The target is a pyridoxamine 5'-phosphate oxidase N-terminal domain-containing protein from Streptomyces.

Target sequence: MMPEELRHGRYVSLTTFRKNGTGVATPVWYATEGSELYVWTRSDSWKVKRLLGDPRVEVAVCDLRGNVADGAERFAGTGRLVEGEELRRIRRLLSRKYTWQYWLTDVPAMIVRLGRRPHTGIVVTF

Starting minibinder sequence: SFENLSPRRRRLIAFFGREFRDHRSVFQDKLRQFQETARRLEAARARGTAESRKEAADHIERLGDLAEQMEIHAFRMVVLAFAMYLIAQ

Predicted structure:
């Protein structure tokens, strides 16, 4: 069941794990639908590499800098990497949540589409 | 000119300006962390021990995470600056 606290935040701190078990937190934009949380990120990022080796994640609401308030709850989950139609759906969900930001980013990205690095979707279940 | 813009356009420019400065602040913070981590990587490589090679690998990974964050914030700054320019026309 997805935590209610995550439905209304602007950013989450997404923790992914190194091979040695060390957690690495990175702030990300996200969307939610039903019981799932979605992230859109570059395929060559370290968070994607970590997820290939260890599907565990932790998620907490954070500010723009990635700061999580003291005492804020962290939610354990599992991250699944997706591409293709599932990825395009995630991008659409994010564009609805961050409409003004996505208008600003989507137009330039469409112009430079051929030069952009591939992206990957992360589907988080709790 | 800014003074000739409707109140709505001026509020939009002010809002995007605040967003731009927030992203700039985060970018500058990540840049400082990147530069510090790069210095630590260089020092670890200079030592050349088994322990320092593990340390260097961690620094390389950290630099990658920081670089991605810097790229995201820099891109958003450029987009915001362009949007404000267009609104001011």
């Amino acid at each position: 069941m997805m935590p209610e606290e995550l439905r209304h935040g602007r950013y989450v701190s997404l923790t992914t794990f190194r091979k040695n078990g060390t957690g690495v937190a990175t702030p990300v934009w996200y969307a939610t639908e039903g019981s799932e949380l979605y992230v859109w990120t570059r395929s060559d990022s370290w968070k994607v590499k970590r997820l290939l080796g260890d599907p565990r994640v932790e998620v907490a609401v954070c500010d723009l800098r990635g700061n999580v308030a003291d005492g804020a709850e962290r939610f354990a989950g599992t991250g699944r990497l997706v591409e293709g139609e599932e990825l395009r759906r995630i991008r659409r969900l994010l564009s609805r949540k961050y409409t003004w930001q996505y208008w600003l980013t989507d137009v330039p990205a469409m112009i430079v589409r051929l030069g952009r690095r591939p992206h990957t979707g992360i589907v988080v279940t709790f | 000119s800014f003074e000739n813009l409707s109140p709505r356009r001026r509020r939009l420019i002010a809002f995007f300006g605040r967003e731009f400065r927030d992203h700039r602040s985060v970018f500058q913070d990540k840049l400082r962390q990147f530069q510090e981590t790069a210095r630590r990587l260089e020092a670890a490589r200079a030592r050349g021990t088994a322990e320092s090679r593990k340390e260097a690998a961690d620094h390389i990974e950290r630099l990658g995470d920081l670089a991605e964050q810097m790229e995201i914030h820099a891109f958003r700054m450029v987009v915001l600056a362009f949007a404000m320019y267009l609104i001011a026309q």

Every structure and every effect on binding described here is computed, and none has been measured.

## Step 1: E19H

Binder E19, in helix 1, forms a salt bridge with target R10. How does the design fare with histidine in its place?

It ranks better than the starting design and becomes the baseline, the sequence on which further substitutions are made. H19 gives up the salt bridge and rests against target W100, while binder K30 gains a hydrogen bond to the backbone of target R65. A ring against the tryptophan may be worth more here than the charge pair.

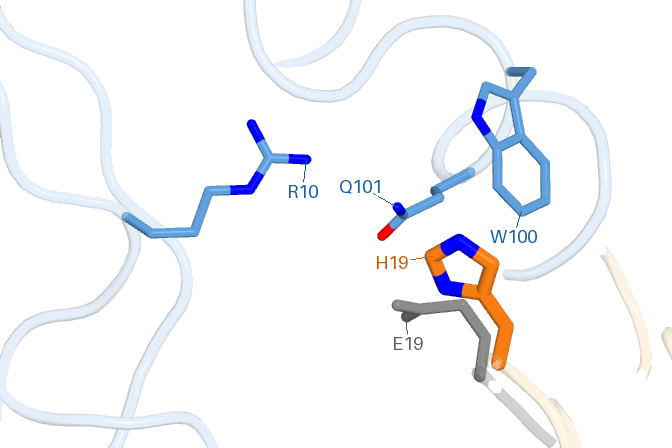
E19H near target R10, W100 and Q101, with the old side chain in gray, the new one in orange and target residues in blue. Dashes in these pictures mark polar contacts in a single prediction; the text follows the consensus of the predictions, so the two can differ.

## Step 2: K30R and V78I

Binder K30, in helix 1, hydrogen-bonds to the backbone of target R65, while V78, in helix 2, has no lasting target contact. What comes of making them arginine and isoleucine?

The pair ranks better, and both substitutions join the baseline. R30 keeps the backbone hydrogen bond, and I78 still has no regular partner on the target. These contacts do not explain the gain, and neither substitution can be credited alone.

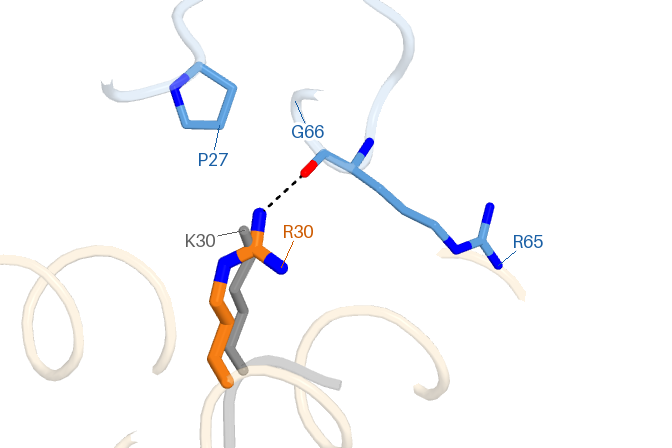
K30R beside target P27, R65 and G66.

## Step 3: D58I and F75Y

In binder helix 2, D58 lies against target R18 and forms a salt bridge with it, and F75 nestles against target P108, A109 and V112. What happens with isoleucine at 58 and tyrosine at 75?

The ranking is about the same, so the baseline stays as it is. I58 only grazes R18, and Y75 makes no sustained contact with the target. Why these losses cost so little is not clear from the contacts.

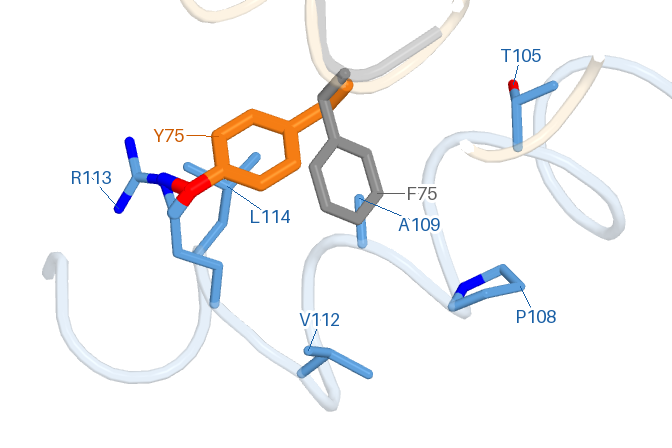
F75Y with nearby target residues, including P108, A109 and V112.

## Step 4: R62D

Binder R62, in helix 2, has no consistent contact with the target. Does reversing its charge matter?

With aspartate the design ranks better, and R62D is carried forward. D62 forms a salt bridge with target R18, and neighboring binder D58 adds a backbone hydrogen bond with R18 and a hydrogen bond to target N20. The likely reason is that an acid complements the target's arginine where another positive charge could not.

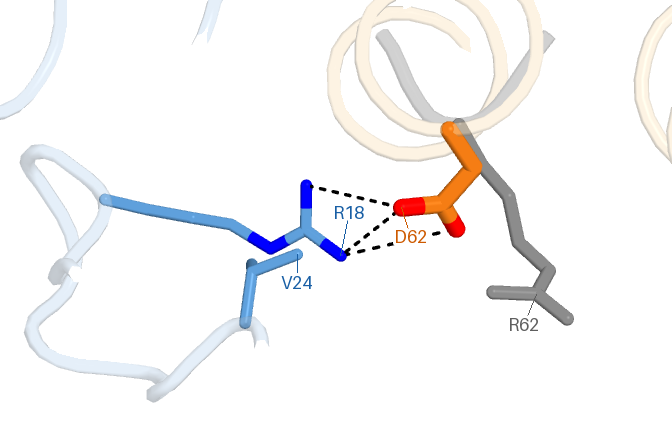
R62D alongside target R18 and V24.

## Step 5: I60M and L80K

In binder helix 2, I60 just brushes target W46, and L80 sits against target W100. How do methionine at 60 and lysine at 80 compare?

This variant ranks worse and is set aside. M60 touches W46 just as lightly. K80 forms a salt bridge with target D106 and a hydrogen bond to the backbone of target T105, and binder F75 reaches target M110. However, binder F15, F16 and H19 all lose contact with W100. Breaking up that cluster probably outweighs the new interactions, though the lysine is not tested alone.

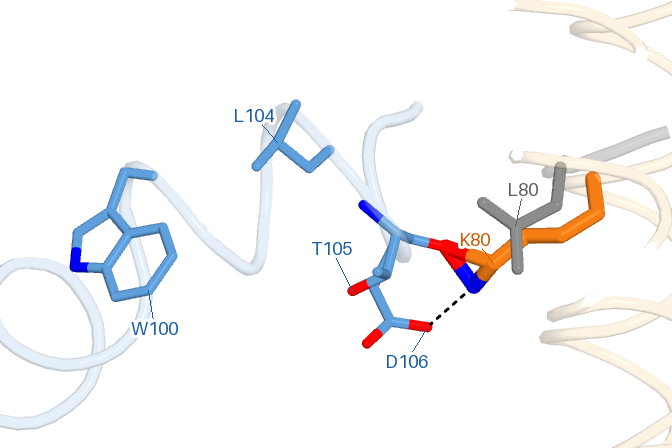
L80K near target W100, L104, T105 and D106.

## Step 6: V26L and E71Q

Binder V26, in helix 1, touches target L64 and R65. Binder E71, in helix 2, makes salt bridges with target R42, R113 and R117. What is the effect of leucine at 26 together with glutamine at 71?

The design ranks worse, and neither is kept. L26 retains valine's partners, while binder D22 replaces binder H23 against L64. Q71 holds only a hydrogen bond to R42, and binder E68 loses its hydrogen bond to target T41 and its packing against R42. The missing charge is a plausible cause, but the larger leucine may contribute.

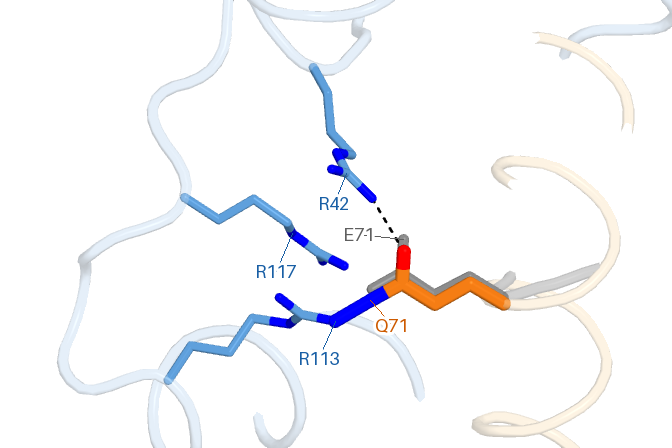
E71Q with target R42, R113 and R117.

## Step 7: E68W

Binder E68, in helix 2, hydrogen-bonds to target T41, lies along target R42 and forms a salt bridge with target K47. How does tryptophan fare here?

It ranks far worse, leaving the baseline unchanged. W68 presses against R42 and K47, but the hydrogen bond and salt bridge are gone. A large ring appears to be a poor replacement for a carboxylate in this polar, positively charged spot.

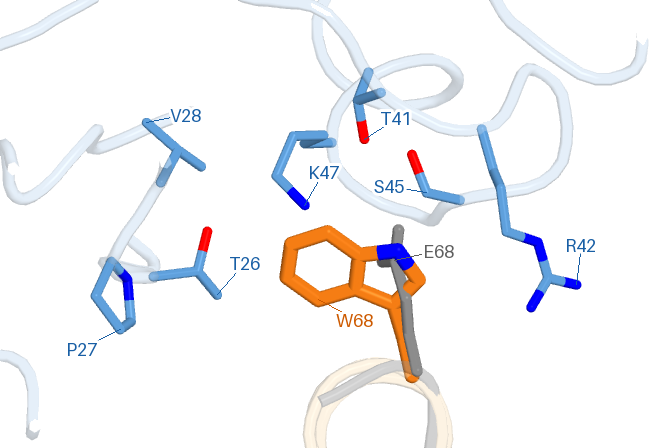
E68W among target residues including T41, R42 and K47.

## Step 8: E68R

What if the same binder glutamate, the partner of target T41, R42 and K47, becomes arginine?

This too ranks far worse, and E68 stays. R68 finds a salt bridge with target D44, but it lies against R42, bringing like charges together. Elsewhere, binder D65, E71 and V79 lose their contacts with target T26, R117 and T105, respectively. Together with the tryptophan result, this suggests that the site favors a modestly sized acid.

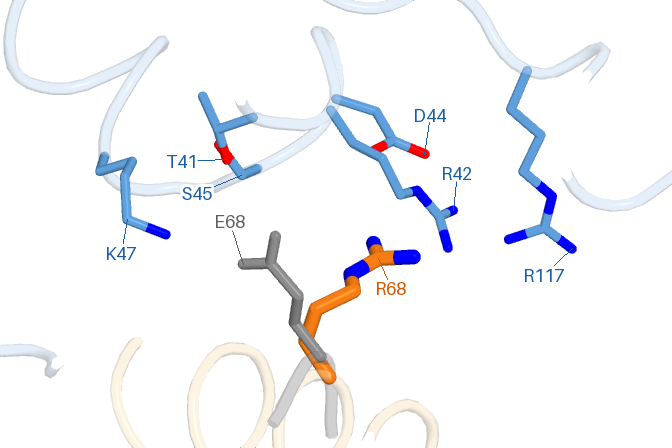
E68R with surrounding target residues, including T41, R42, D44 and K47.

## Step 9: V26W

Binder V26 is a small, branched side chain in helix 1 that meets target L64 and R65. What does tryptophan do in its place?

The result ranks far worse and is dropped. W26 still touches both residues and adds a hydrogen bond to the L64 backbone. Yet binder H23 and H73 lose contact with L64, and binder F75 parts from target V112. The bulky ring probably crowds out its neighbors, which fits the loss of the H23 contact in the leucine-containing variant.

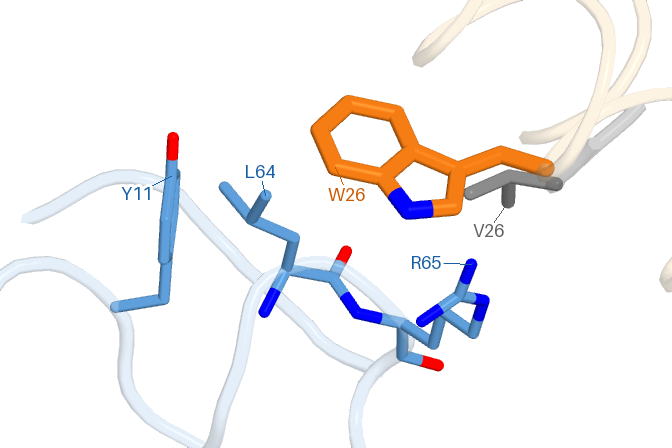
V26W next to target Y11, L64 and R65.

## Step 10: F16D

Binder F16, in helix 1, lies against target W100 and L104. How does the design respond to aspartate there?

It ranks far worse, so phenylalanine remains. D16 makes only glancing contact with target T105, and the binder shifts on the target. Binder H19 leaves W100, binder D58 loses its hydrogen bond to target N20, and binder E71 loses its salt bridge with target R113. F16 seems to be a hydrophobic anchor, a role that a short, charged side chain cannot fill.

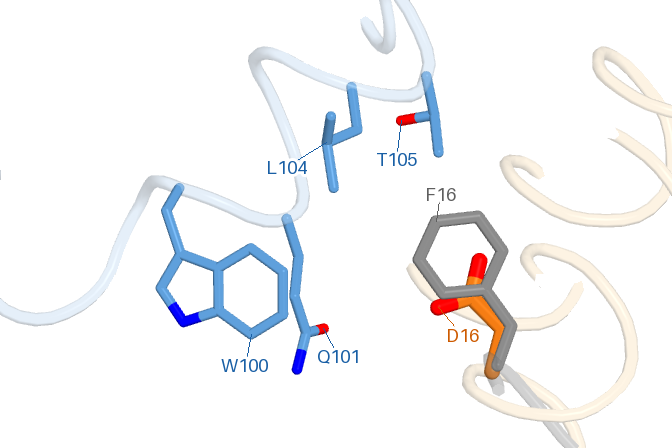
F16D near target W100, Q101, L104 and T105.

## Step 11: D65W

In helix 2, binder D65 touches target T26 and forms a salt bridge with target R50. Where does a tryptophan at this position rank?

Far worse than the baseline, which keeps its aspartate. W65 lies against target T26 and P27 but has no charge to offer R50. The contact between binder H23 and target L64 also disappears, as do the hydrogen bonds from binder D58 and E68 to target N20 and T41. Lost charge and added bulk may both be responsible.

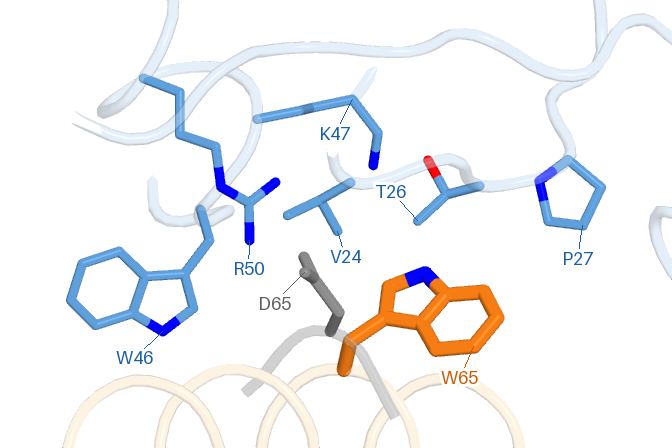
D65W amid target residues including T26, P27 and R50.

## Step 12: E71W

Binder E71 pairs its negative charge with target R42, R113 and R117. What follows when tryptophan replaces it?

The variant ranks worse and is not adopted. W71 leans on R113 without any of the salt bridges, and binder E68 no longer lies against R42. As with glutamine, a neutral side chain seems less suited to this cluster of arginines.

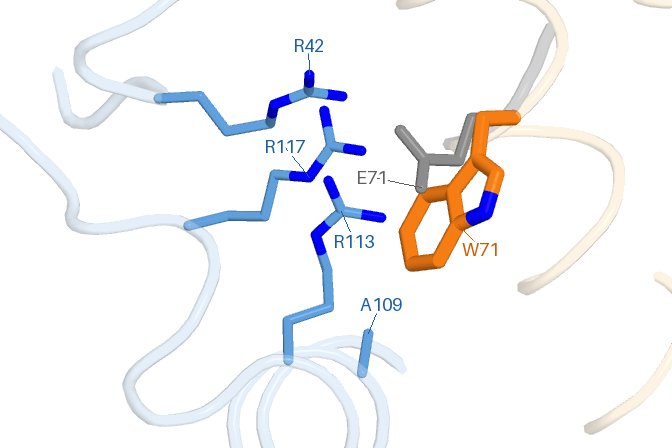
E71W beside target R42, A109, R113 and R117.

## Step 13: D62Y and E68L

In binder helix 2, D62 forms a salt bridge with target R18, and E68 engages target T41, R42 and K47. What is the result of tyrosine at 62 and leucine at 68?

The combination ranks far worse, and the baseline stands. The prediction cannot place the binder reliably, so no new contacts can be described. Removing acids that face a basic surface is a reasonable explanation, consistent with the other steps at these positions, but each substitution's share is unknown.

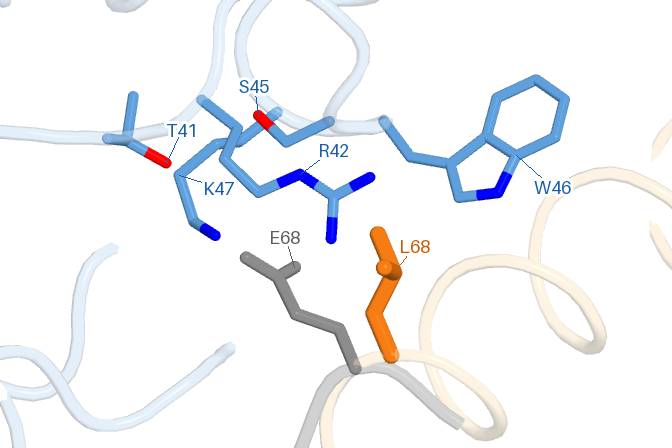
E68L with target T41, R42, S45, W46 and K47.

## Step 14: F75H

Binder F75, in helix 2, covers a nonpolar patch formed by target P108, A109 and V112. How does histidine's smaller, more polar ring compare?

Histidine ranks worse, and F75 is retained. H75 touches target T105 and A109 and hydrogen-bonds to the T105 backbone. Salt bridges are lost between binder E71 and target R113, and between binder R76 and target D106. Because the tyrosine-containing variant leaves the same patch with little effect, these secondary losses may matter more than the ring's own contacts.

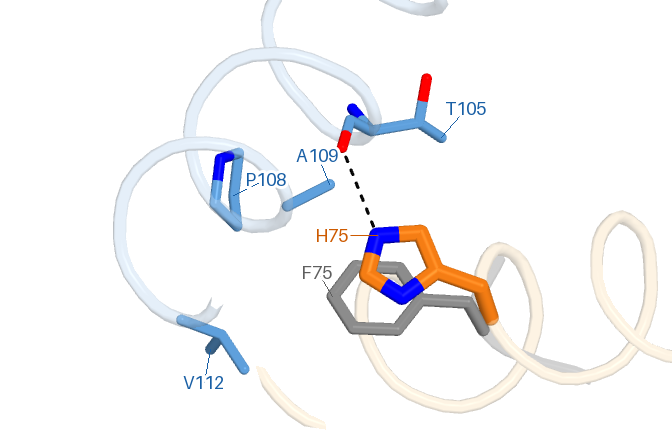
F75H near target T105, P108, A109 and V112.

## Step 15: V79F

Binder V79, in helix 2, rests on target L104 and T105. Does the larger phenylalanine change the ranking?

The design comes out roughly level with the baseline, which keeps valine. F79 contacts target T105, P108 and A109. Binder F75 trades P108 for target R113, and binder A83 picks up L104. The region apparently accommodates the ring by redistributing contacts, with no net benefit.

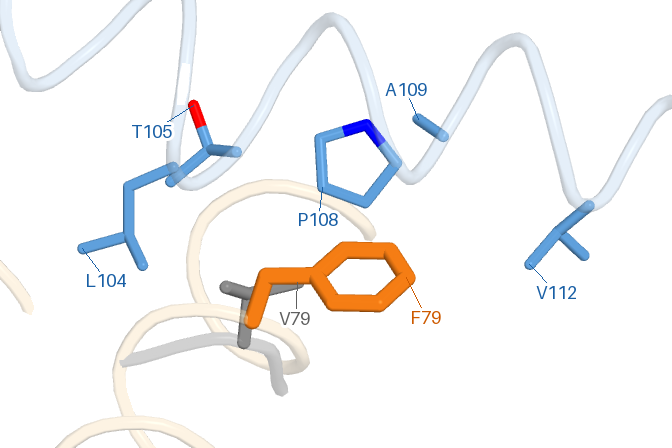
V79F alongside target L104, T105, P108, A109 and V112.

## Step 16: F15W and H19L

Binder F15 and H19, both in helix 1, lie against target W100. What happens when they become tryptophan and leucine?

Together they rank worse, and neither is carried forward. W15 stays on W100, but L19 has no persistent target contact, and binder E71 loses its salt bridges with target R113 and R117. Losing the histidine ring would fit the result of step 1, although the extra bulk at position 15 could also be responsible.

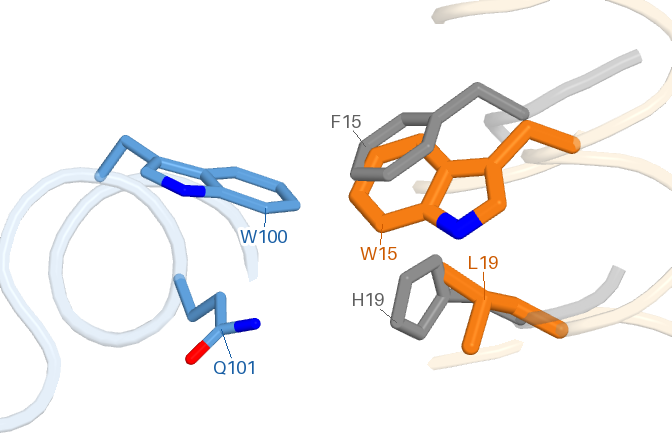
F15W and H19L with target W100 and Q101.

## What the predictions favor

The best design overall is the baseline from step 4, carrying E19H, K30R, R62D and V78I. It ranks far better than the starting design, and its interface is predicted with confidence.

Final sequence: SFENLSPRRRRLIAFFGRHFRDHRSVFQDRLRQFQETARRLEAARARGTAESRKEAADHIEDLGDLAEQMEIHAFRMIVLAFAMYLIAQ

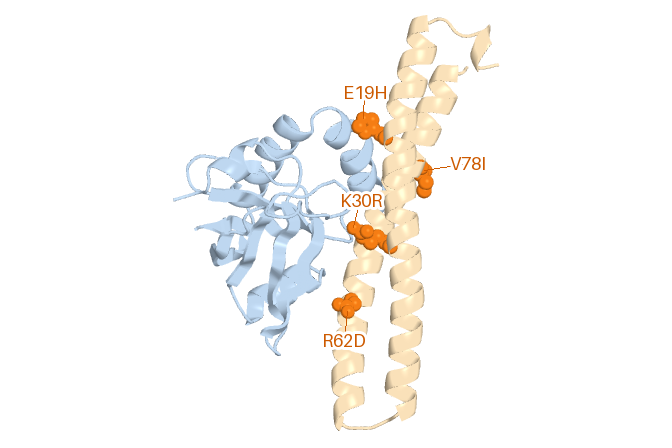
The whole final complex, with the target in pale blue, the binder in pale orange and side chains that differ from the start as orange spheres.

The predictions favor a row of acids along binder helix 2, facing the target's basic residues. Binder D62 pairs with target R18, D65 with target R50, E68 with target K47, and E71 with target R42, R113 and R117. Every replacement tried for these acids ranks worse, and far worse when D65 or E68 is involved. Binder D58 and E61 extend the row, although D58 appears more forgiving and E61 is untested.

They also favor rings and nonpolar side chains around target W100 and L104. Binder F16 is the clearest anchor, accompanied by F15, H19 and L80, and histidine is preferred to glutamate at 19. Against target L64 and R65, a compact valine fares best of the residues tried at binder position 26. Binder position 79 accepts valine or phenylalanine, while 75 favors phenylalanine over histidine.

For predicted binding, the changes to avoid are charged side chains in the cluster around target W100, neutral or positive replacements for the key acids, and bulky rings at binder positions 26, 65 and 68. A new hydrogen bond or salt bridge is unlikely to help if it displaces the contacts around it.